# Swapping residues in a nanobody against YaaA

The target is the S4 domain-containing protein YaaA from Lactobacillales.

Target sequence: MEEPVIVYNDQPFITVGQLLKEEGIIPTGGAAKWFLSENEVFVNGEQDQRRGRKLYTDDFVEVPGFGSYVIKDK

Starting nanobody (numbered sequentially, not by an antibody scheme): QVQLVEYGGGSVQAGGYLRLSCVASGSISSLVLNGWYRQAPGKERELVASIIFDGSTKYADSVKGRFTISRDNAKNTVYLQMNSLKPEDTAVYYCAAIPYSGFGVQYWGQGTQVTVSS

Co-folded model of the target and the binder:
Amino acid sequence: MEEPVIVYNDQPFITVGQLLKEEGIIPTGGAAKWFLSENEVFVNGEQDQRRGRKLYTDDFVEVPGFGSYVIKDK
Amino acid sequence: QVQLVEYGGGSVQAGGYLRLSCVASGSISSLVLNGWYRQAPGKERELVASIIFDGSTKYADSVKGRFTISRDNAKNTVYLQMNSLKPEDTAVYYCAAIPYSGFGVQYWGQGTQVTVSS
């Protein structure tokens, strides 16, 4: 298992949908609803399928089949 | 397979202190996240504190400034120092872990009761 990818954020938060787009998992934000209907996402170890879920510094996100991510300030 | 065992629960007066320990049956370096969760009667289980692979910590707003999570790799133990305890901290506290090799919390302890009386 690879180390989690560090995702730097300079905004108050980043949403799950934005993370998926920024990490290249989906091509556009519009694809987030479809992606989440087909794929599980975990935030801090608990499943959360909301594309608008807000992610803050040190939140740990897992996207099975793609990777794990940790949010850091930039 | 990792087994987690909690220690240190009990009854204390409001304003008191407790330290919970979570001893793992394997190296905690195989775990990407260690956490403490709690469940009060009639409420959903909530994350209290977590420590991730790089040592970064995260706390629920309700415990910030009062609780501290830490990790001792030599003892395969994760701690929760609970200061300035309030009756609303009364709950069953669970140690939890996410391994590098899985997704979501894969390991839970059996839980330890913390009761804070006014």

All structures and binding changes here are computed predictions, not measurements.

## 1. F53Y, I98T, V105R

In the starting design, our first baseline, Phe53 in CDR2 rests on the target's Pro4. In CDR3, Ile98 contacts the target's Gly45, Phe60 and Glu62, while Val105 lies against Gly45 and shares a backbone hydrogen bond with it.

In the prediction, these swaps appear to compromise binding severely. The variant has no reliable placement on the target. All three add polarity at packing positions, which may be the trouble, but their effects can't be separated.

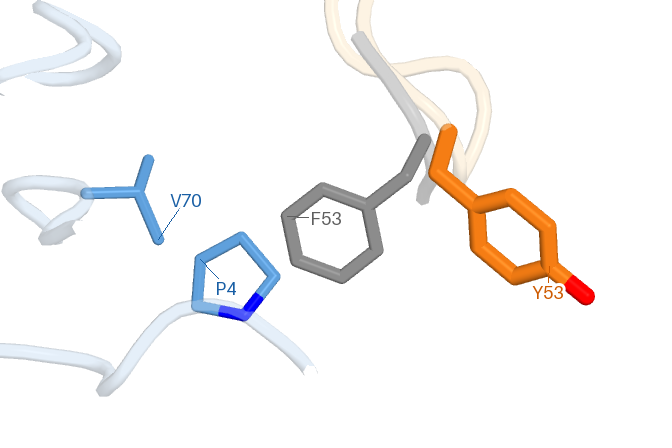
F53Y overlaid on the baseline's pose near target Pro4 and Val70, with the old side chain gray, the new one orange and target residues blue. Only one of the repeated predictions is pictured each time, with dashes for its possible hydrogen bonds; a bond that most other predictions lack is treated as absent in the text.

## 2. G104N

Gly104 in CDR3 hydrogen-bonds through its backbone to the target's Glu62.

Predicted binding after G104N is far worse than the baseline's, and no dependable pose emerges. Glycine fits tight spaces and allows backbone angles that other residues find costly, so asparagine probably crowds the site or distorts the loop.

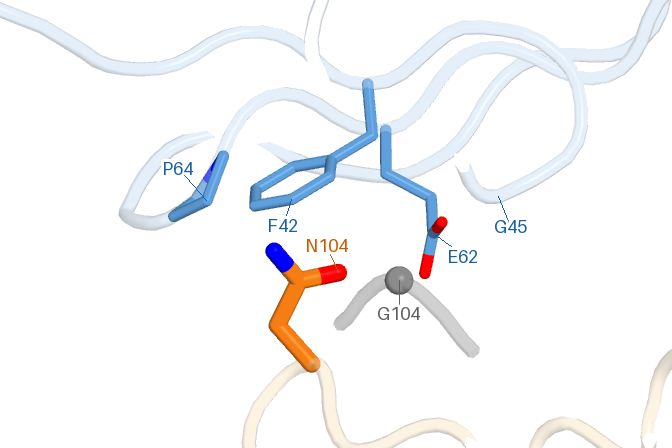
G104N overlaid on the baseline's pose, with target Phe42, Gly45, Glu62 and Pro64.

## 3. L33G

Leu33 in CDR1 sits against the target's Phe60.

Versus the baseline, L33G is predicted to bind worse, and its position on the target is uncertain. Removing the side chain likely strips hydrophobic cover from Phe60 and may also loosen the binder's loop.

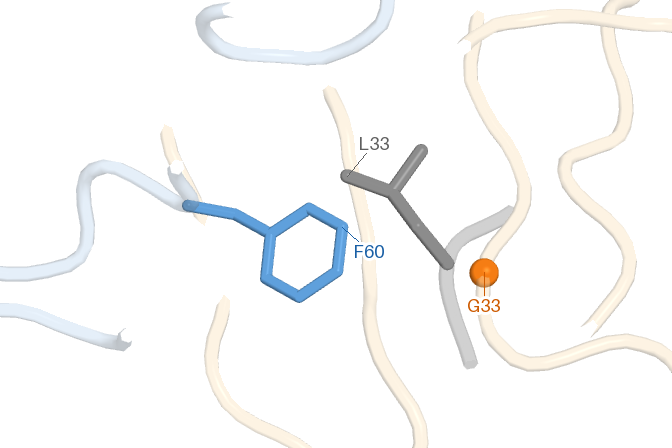
L33G beside target Phe60.

## 4. V32F, I98L, F103L

Val32 in CDR1 touches the target's Pro4 and Phe60. In CDR3, Ile98 also meets Phe60, along with Gly45 and Glu62, and Phe103 covers the target's Phe42, Glu62 and Pro64.

According to the model, this trio appears to hurt binding badly, leaving no trustworthy pose. All three positions stay hydrophobic, so shape is the likelier issue. A ring at 32 could crowd Phe60, though that swap isn't tested alone.

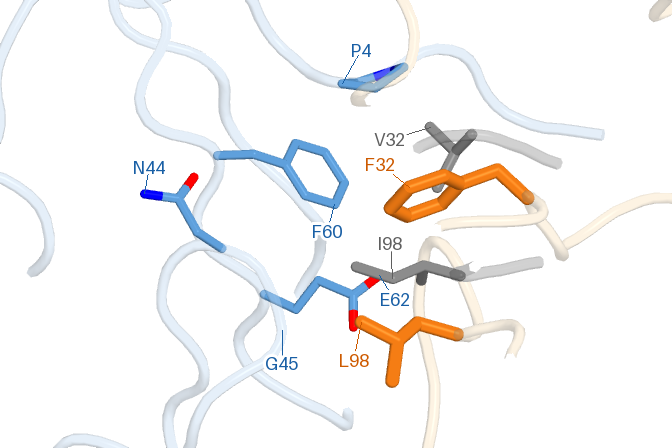
I98L and V32F with target Pro4, Asn44, Gly45, Phe60 and Glu62.

## 5. F53P, S56A, S101D

In CDR2, Phe53 contacts the target's Pro4 and Ser56 hydrogen-bonds to its Lys72. Ser101 in CDR3 only grazes the target's Met1.

Computed binding after these swaps is far below the baseline's, with no settled binding geometry. Proline removes an aromatic ring and constrains the backbone, alanine can't make the hydroxyl's bond, and aspartate adds charge near an acidic N-terminus. Any of these could contribute.

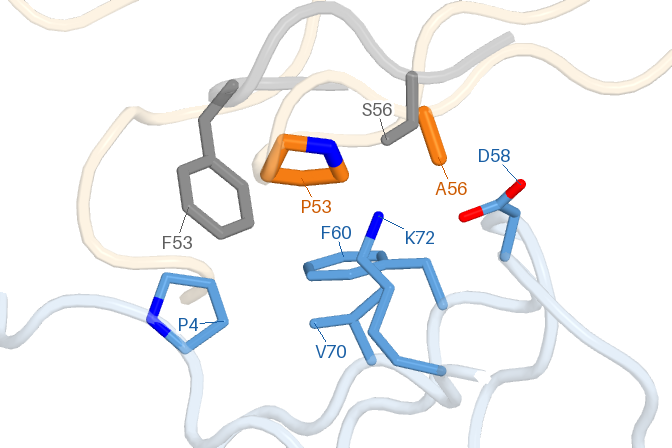
F53P and S56A overlaid on the baseline's pose, with target Pro4, Asp58, Phe60, Val70 and Lys72.

## 6. L31F, I52L, Y100F

Leu31 in CDR1 has no consistent contact with the target. Ile52 in CDR2 leans on the target's Val70, and Tyr100 in CDR3 on its Met1.

Versus the baseline, this variant is predicted to bind better, so it becomes the new baseline. Phe31 still makes no lasting contact, Leu52 now meets the target's Asp58, and Phe100 meets its Glu3. The binder's framework Tyr37 gains contact with the target's Glu46, while Ile98 loses Glu62. The interface seems to have resettled, and no single swap can take the credit.

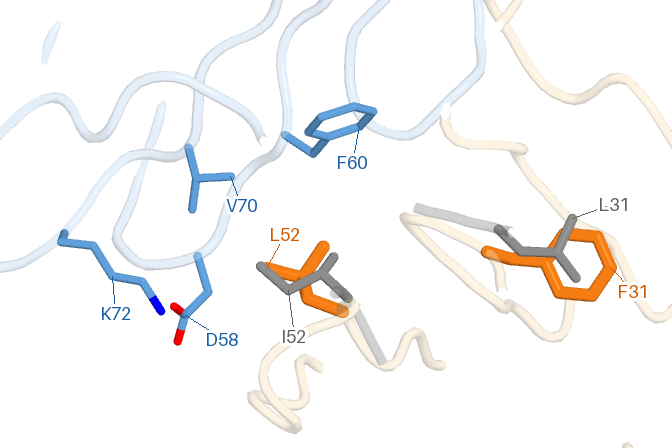
I52L and L31F with target Asp58, Phe60, Val70 and Lys72.

## 7. K58Y

The binder's Lys58 in CDR2 lies along the target's Asp58 and Asp59, forming a salt bridge with the latter.

In the prediction, K58Y appears to damage binding heavily, and the variant finds no convincing pose. Tyrosine gives up the salt bridge and puts a bulky, rigid ring beside two carboxylates. This result alone can't say which matters more.

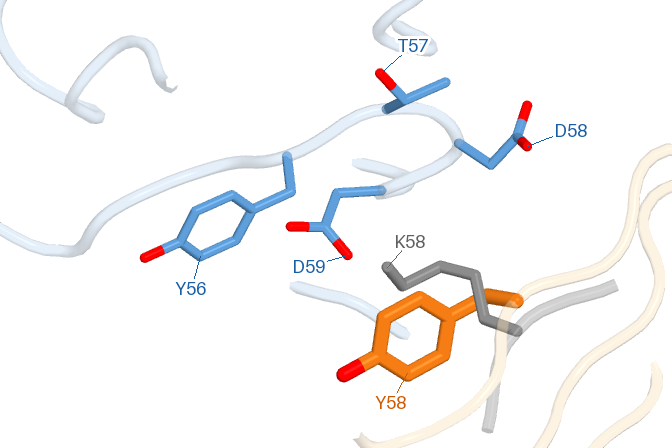
K58Y with target Tyr56, Thr57, Asp58 and Asp59.

## 8. V32Y, S56A, K58Y

The binder's Val32 contacts the target's Pro4 and Phe60. Its Ser56 touches the target's Asp58 and bonds to Lys72, and its Lys58 pairs with the target's Asp59.

Modelled binding after these swaps is much worse than the baseline's, again without a reliable pose. K58Y does that much by itself, so we learn little about the other two except that they don't rescue it.

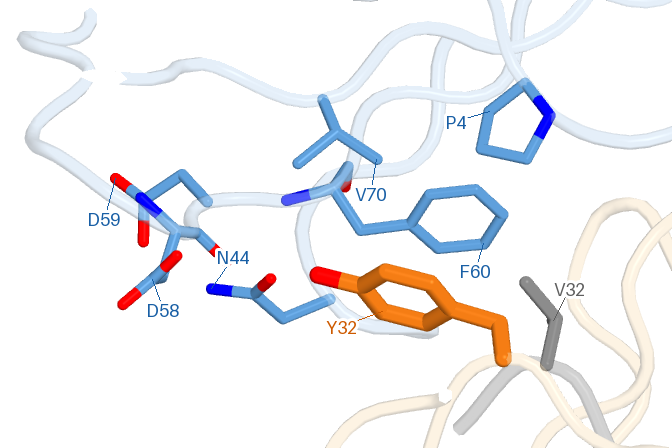
V32Y with target Pro4, Asn44, Asp58, Asp59, Phe60 and Val70.

## 9. F53W

In the current baseline, the binder's Phe53 lies on the target's Glu3 and Pro4.

Versus the baseline, F53W is predicted to bind better, and it is carried forward. Trp53 keeps both contacts and also reaches the target's Val70. The larger indole ring probably bridges Pro4 and Val70 and buries more nonpolar surface. With only one swap made, the gain belongs to this position.

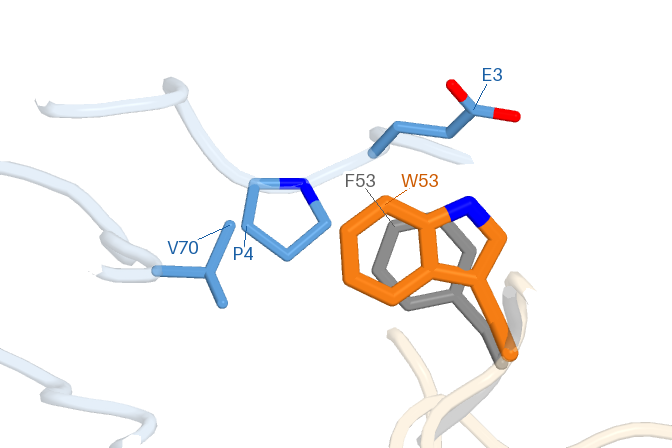
F53W with target Glu3, Pro4 and Val70.

## 10. G102A

Gly102 in CDR3 just brushes the target's Glu62.

According to the model, G102A appears to be neutral for binding, and the baseline keeps its glycine. Ala102 is equally peripheral, and an added contact between the binder's Leu52 and the target's Phe60 brings no clear benefit. There seems to be room for a methyl here, but little for it to touch.

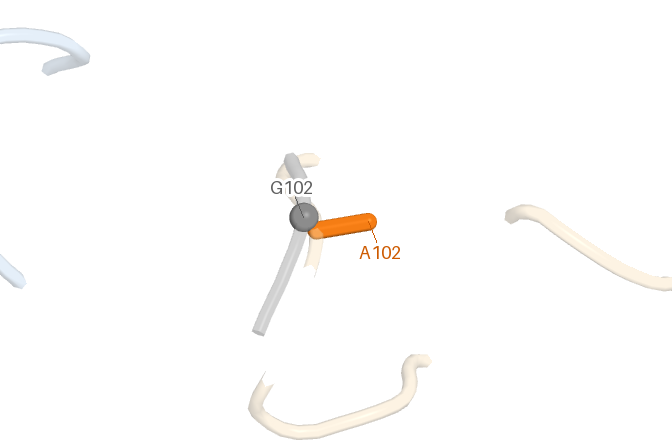
G102A, with no target residue near enough to be drawn.

## 11. D54Y, S56N, F100W

Two CDR2 residues hold the target's Lys72: Asp54 by a salt bridge and Ser56 by a hydrogen bond. Phe100 in CDR3 rests on the target's Met1 and Glu3.

Predicted binding after these swaps is far worse than the baseline's. Tyr54 and Asn56 both hydrogen-bond to the target's Asp58, and Tyr54 lies against Val70 and Lys72. Trp100 adds the target's Pro4, while the binder's Val32 loses Pro4 and Trp53 loses Glu3 and Val70. The new contacts apparently don't make up for those lost, and leaving Lys72 without either polar partner is a plausible cause.

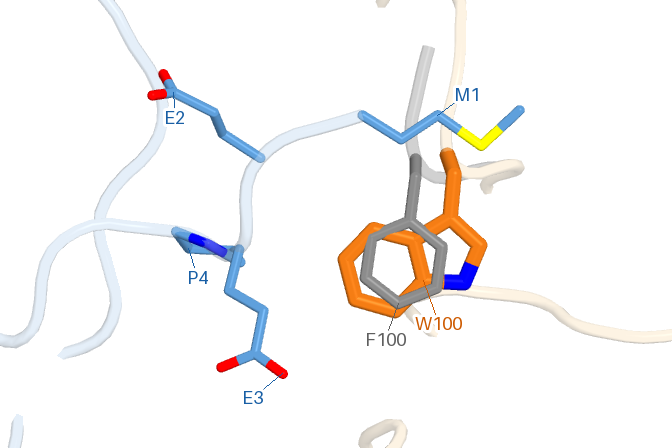
F100W with target Met1, Glu2, Glu3 and Pro4.

## 12. S56K, I98H, G104S

The binder's Ser56 bonds to the target's Lys72, Ile98 contacts its Gly45 and Phe60, and the Gly104 backbone bonds to its Glu62.

Versus the baseline, this variant is expected to bind far worse. Lys56 lies against the target's Asp58 with no bond to Lys72. His98 keeps Phe60 and hydrogen-bonds to Glu62, while Ser104 touches Pro64 and loses the backbone bond.

Contacts also rearrange around the target's Asn44 to Glu46, and the salt bridge from the binder's framework Arg45 to Glu46 disappears. Given variant 2, I suspect the loss of glycine, though a new positive charge near Lys72 could also hurt.

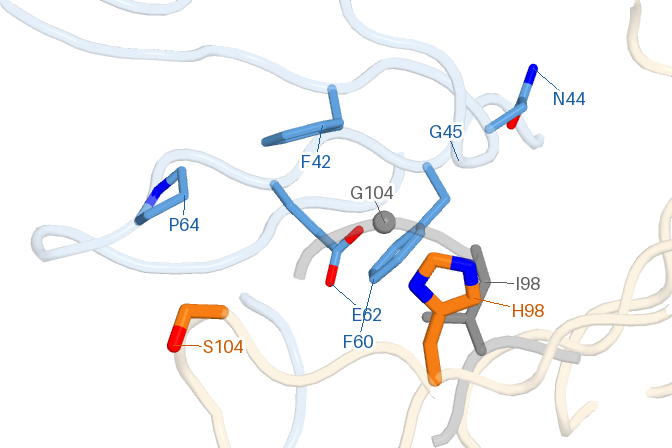
I98H and G104S with target Phe42, Asn44, Gly45, Phe60, Glu62 and Pro64.

## 13. L52K, S56D, F103K

The binder's Leu52 touches the target's Asp58, Ser56 bonds to its Lys72, and Phe103 covers its Phe42, Glu62 and Pro64.

In the prediction, these swaps appear to weaken binding drastically, and no pose can be trusted. On paper, each new charge has an opposite charge nearby. Partly burying a charge costs hydration, however, and a lysine at 103 is probably a poor match for Phe42 and Pro64. The swaps aren't isolated, so that remains a guess.

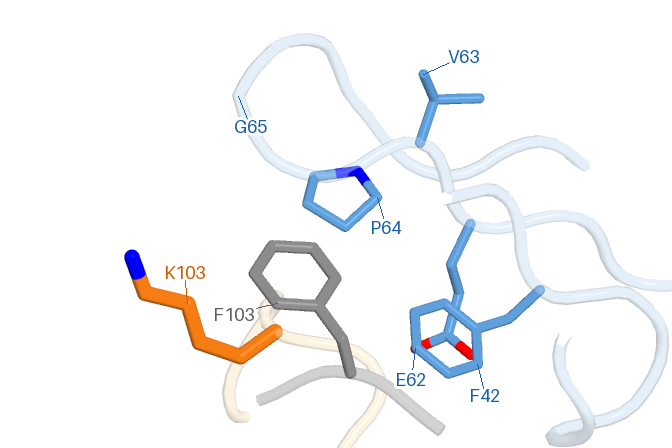
F103K overlaid on the baseline's pose, with target Phe42, Glu62, Val63, Pro64 and Gly65.

## 14. S30D, F100L, G104L

Ser30 in CDR1 scarcely reaches the target's Met1. The binder's Phe100 sits on Met1 and Glu3, and Gly104 makes its backbone bond to the target's Glu62.

Computed binding after these swaps is far poorer than the baseline's, with no clear placement. If asparagine doesn't fit at 104, leucine probably doesn't either, although the smaller side chain at 100 or the charge at 30 may add to the loss.

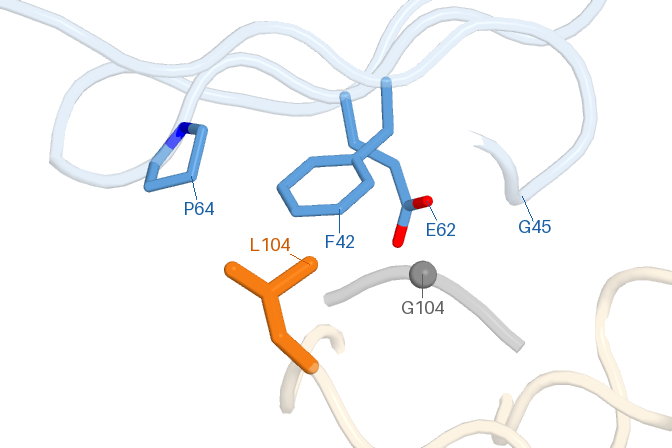
G104L overlaid on the baseline's pose, with target Phe42, Gly45, Glu62 and Pro64.

## 15. K58N, F100W, F103V

The binder's Lys58 forms a salt bridge with the target's Asp59. Phe100 contacts the target's Met1 and Glu3, and Phe103 its Phe42, Glu62 and Pro64.

Versus the baseline, this variant is predicted to bind better, and all three swaps are kept. Asn58 hydrogen-bonds to Asp59, Trp100 extends to Pro4, and the smaller Val103 retains all of phenylalanine's partners. The binder's Val32 loses Pro4 and Trp53 loses Glu3.

We can't divide the credit, but evidently neither the charge at 58 nor the ring at 103 is essential. That points to bulk as the problem with K58Y. Trp100 makes the same contacts as in variant 11, which shifts suspicion there toward the CDR2 swaps.

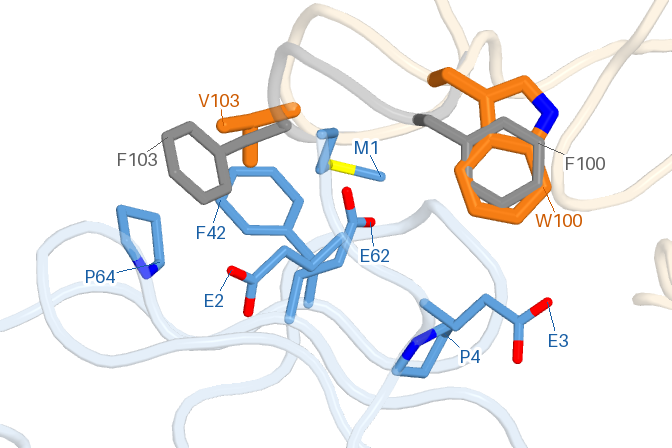
F103V and F100W with target Met1, Glu2, Glu3, Pro4, Phe42, Glu62 and Pro64.

## 16. N58D, G104D, V105R

The binder's Asn58 bonds to the target's Asp59. Gly104 and Val105 make backbone bonds to the target's Glu62 and Gly45, respectively.

According to the model, these swaps appear to undermine binding severely, and no credible pose remains. Both new aspartates would face target carboxylates, so repulsion is likely on top of losing the glycine. Arg105 again appears only alongside other swaps, leaving its own effect unknown.

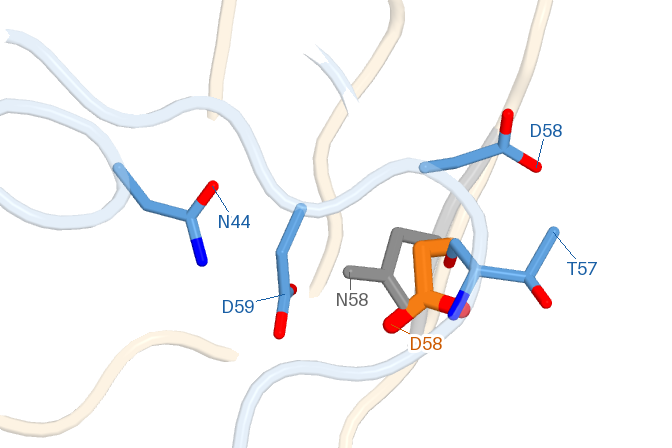
N58D overlaid on the baseline's pose, with target Asn44, Thr57, Asp58 and Asp59.

## What the predictions favor

Variant 15 is the best overall, differing from the start by L31F, I52L, F53W, K58N, Y100W and F103V. Its predicted binding is far better than the starting design's, though the modelled interface is only moderately confident.

Final sequence: QVQLVEYGGGSVQAGGYLRLSCVASGSISSFVLNGWYRQAPGKERELVASILWDGSTNYADSVKGRFTISRDNAKNTVYLQMNSLKPEDTAVYYCAAIPWSGVGVQYWGQGTQVTVSS

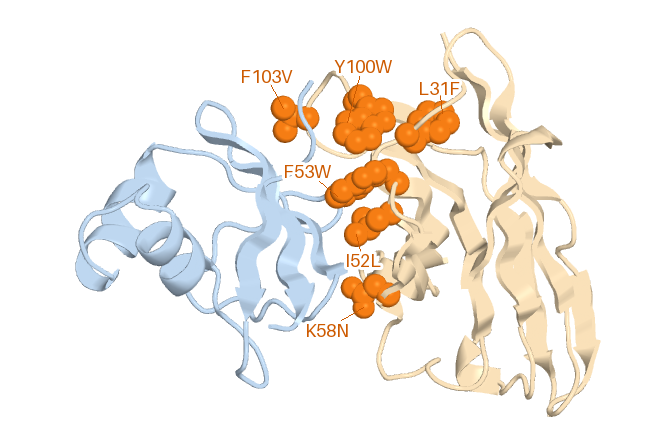
The final complex, with the target pale blue, the binder pale orange and the side chains that differ from the start as orange spheres.

The predictions favor hydrophobic cover on the target's Phe60, supplied by the binder's Val32, Leu33 and Ile98. They favor large aromatics toward the target's N-terminus, with Trp53 spanning Pro4 and Val70 and Trp100 covering Met1, Glu3 and Pro4. Only Trp53 is supported by a single swap. Over the target's Phe42 and Pro64, a nonpolar residue as small as Val103 is enough.

On the polar side, the favored design keeps the binder's Asp54 and Ser56 on the target's Lys72, and a slim hydrogen-bond donor, asparagine or lysine, at binder position 58 facing Asp59. The backbones of Gly104 and Val105 bond to the target's Glu62 and Gly45, while framework Tyr37, Arg45 and Leu47 hold its Asn44 and Glu46.

The clearest things to avoid in the binder are a side chain at 104, glycine at 33 and tyrosine at 58. Rings at 32, replacements for Ser56 or Ile98, and new charges at the interface also fare poorly in the predictions, but only ever in combination, so those warnings are less certain.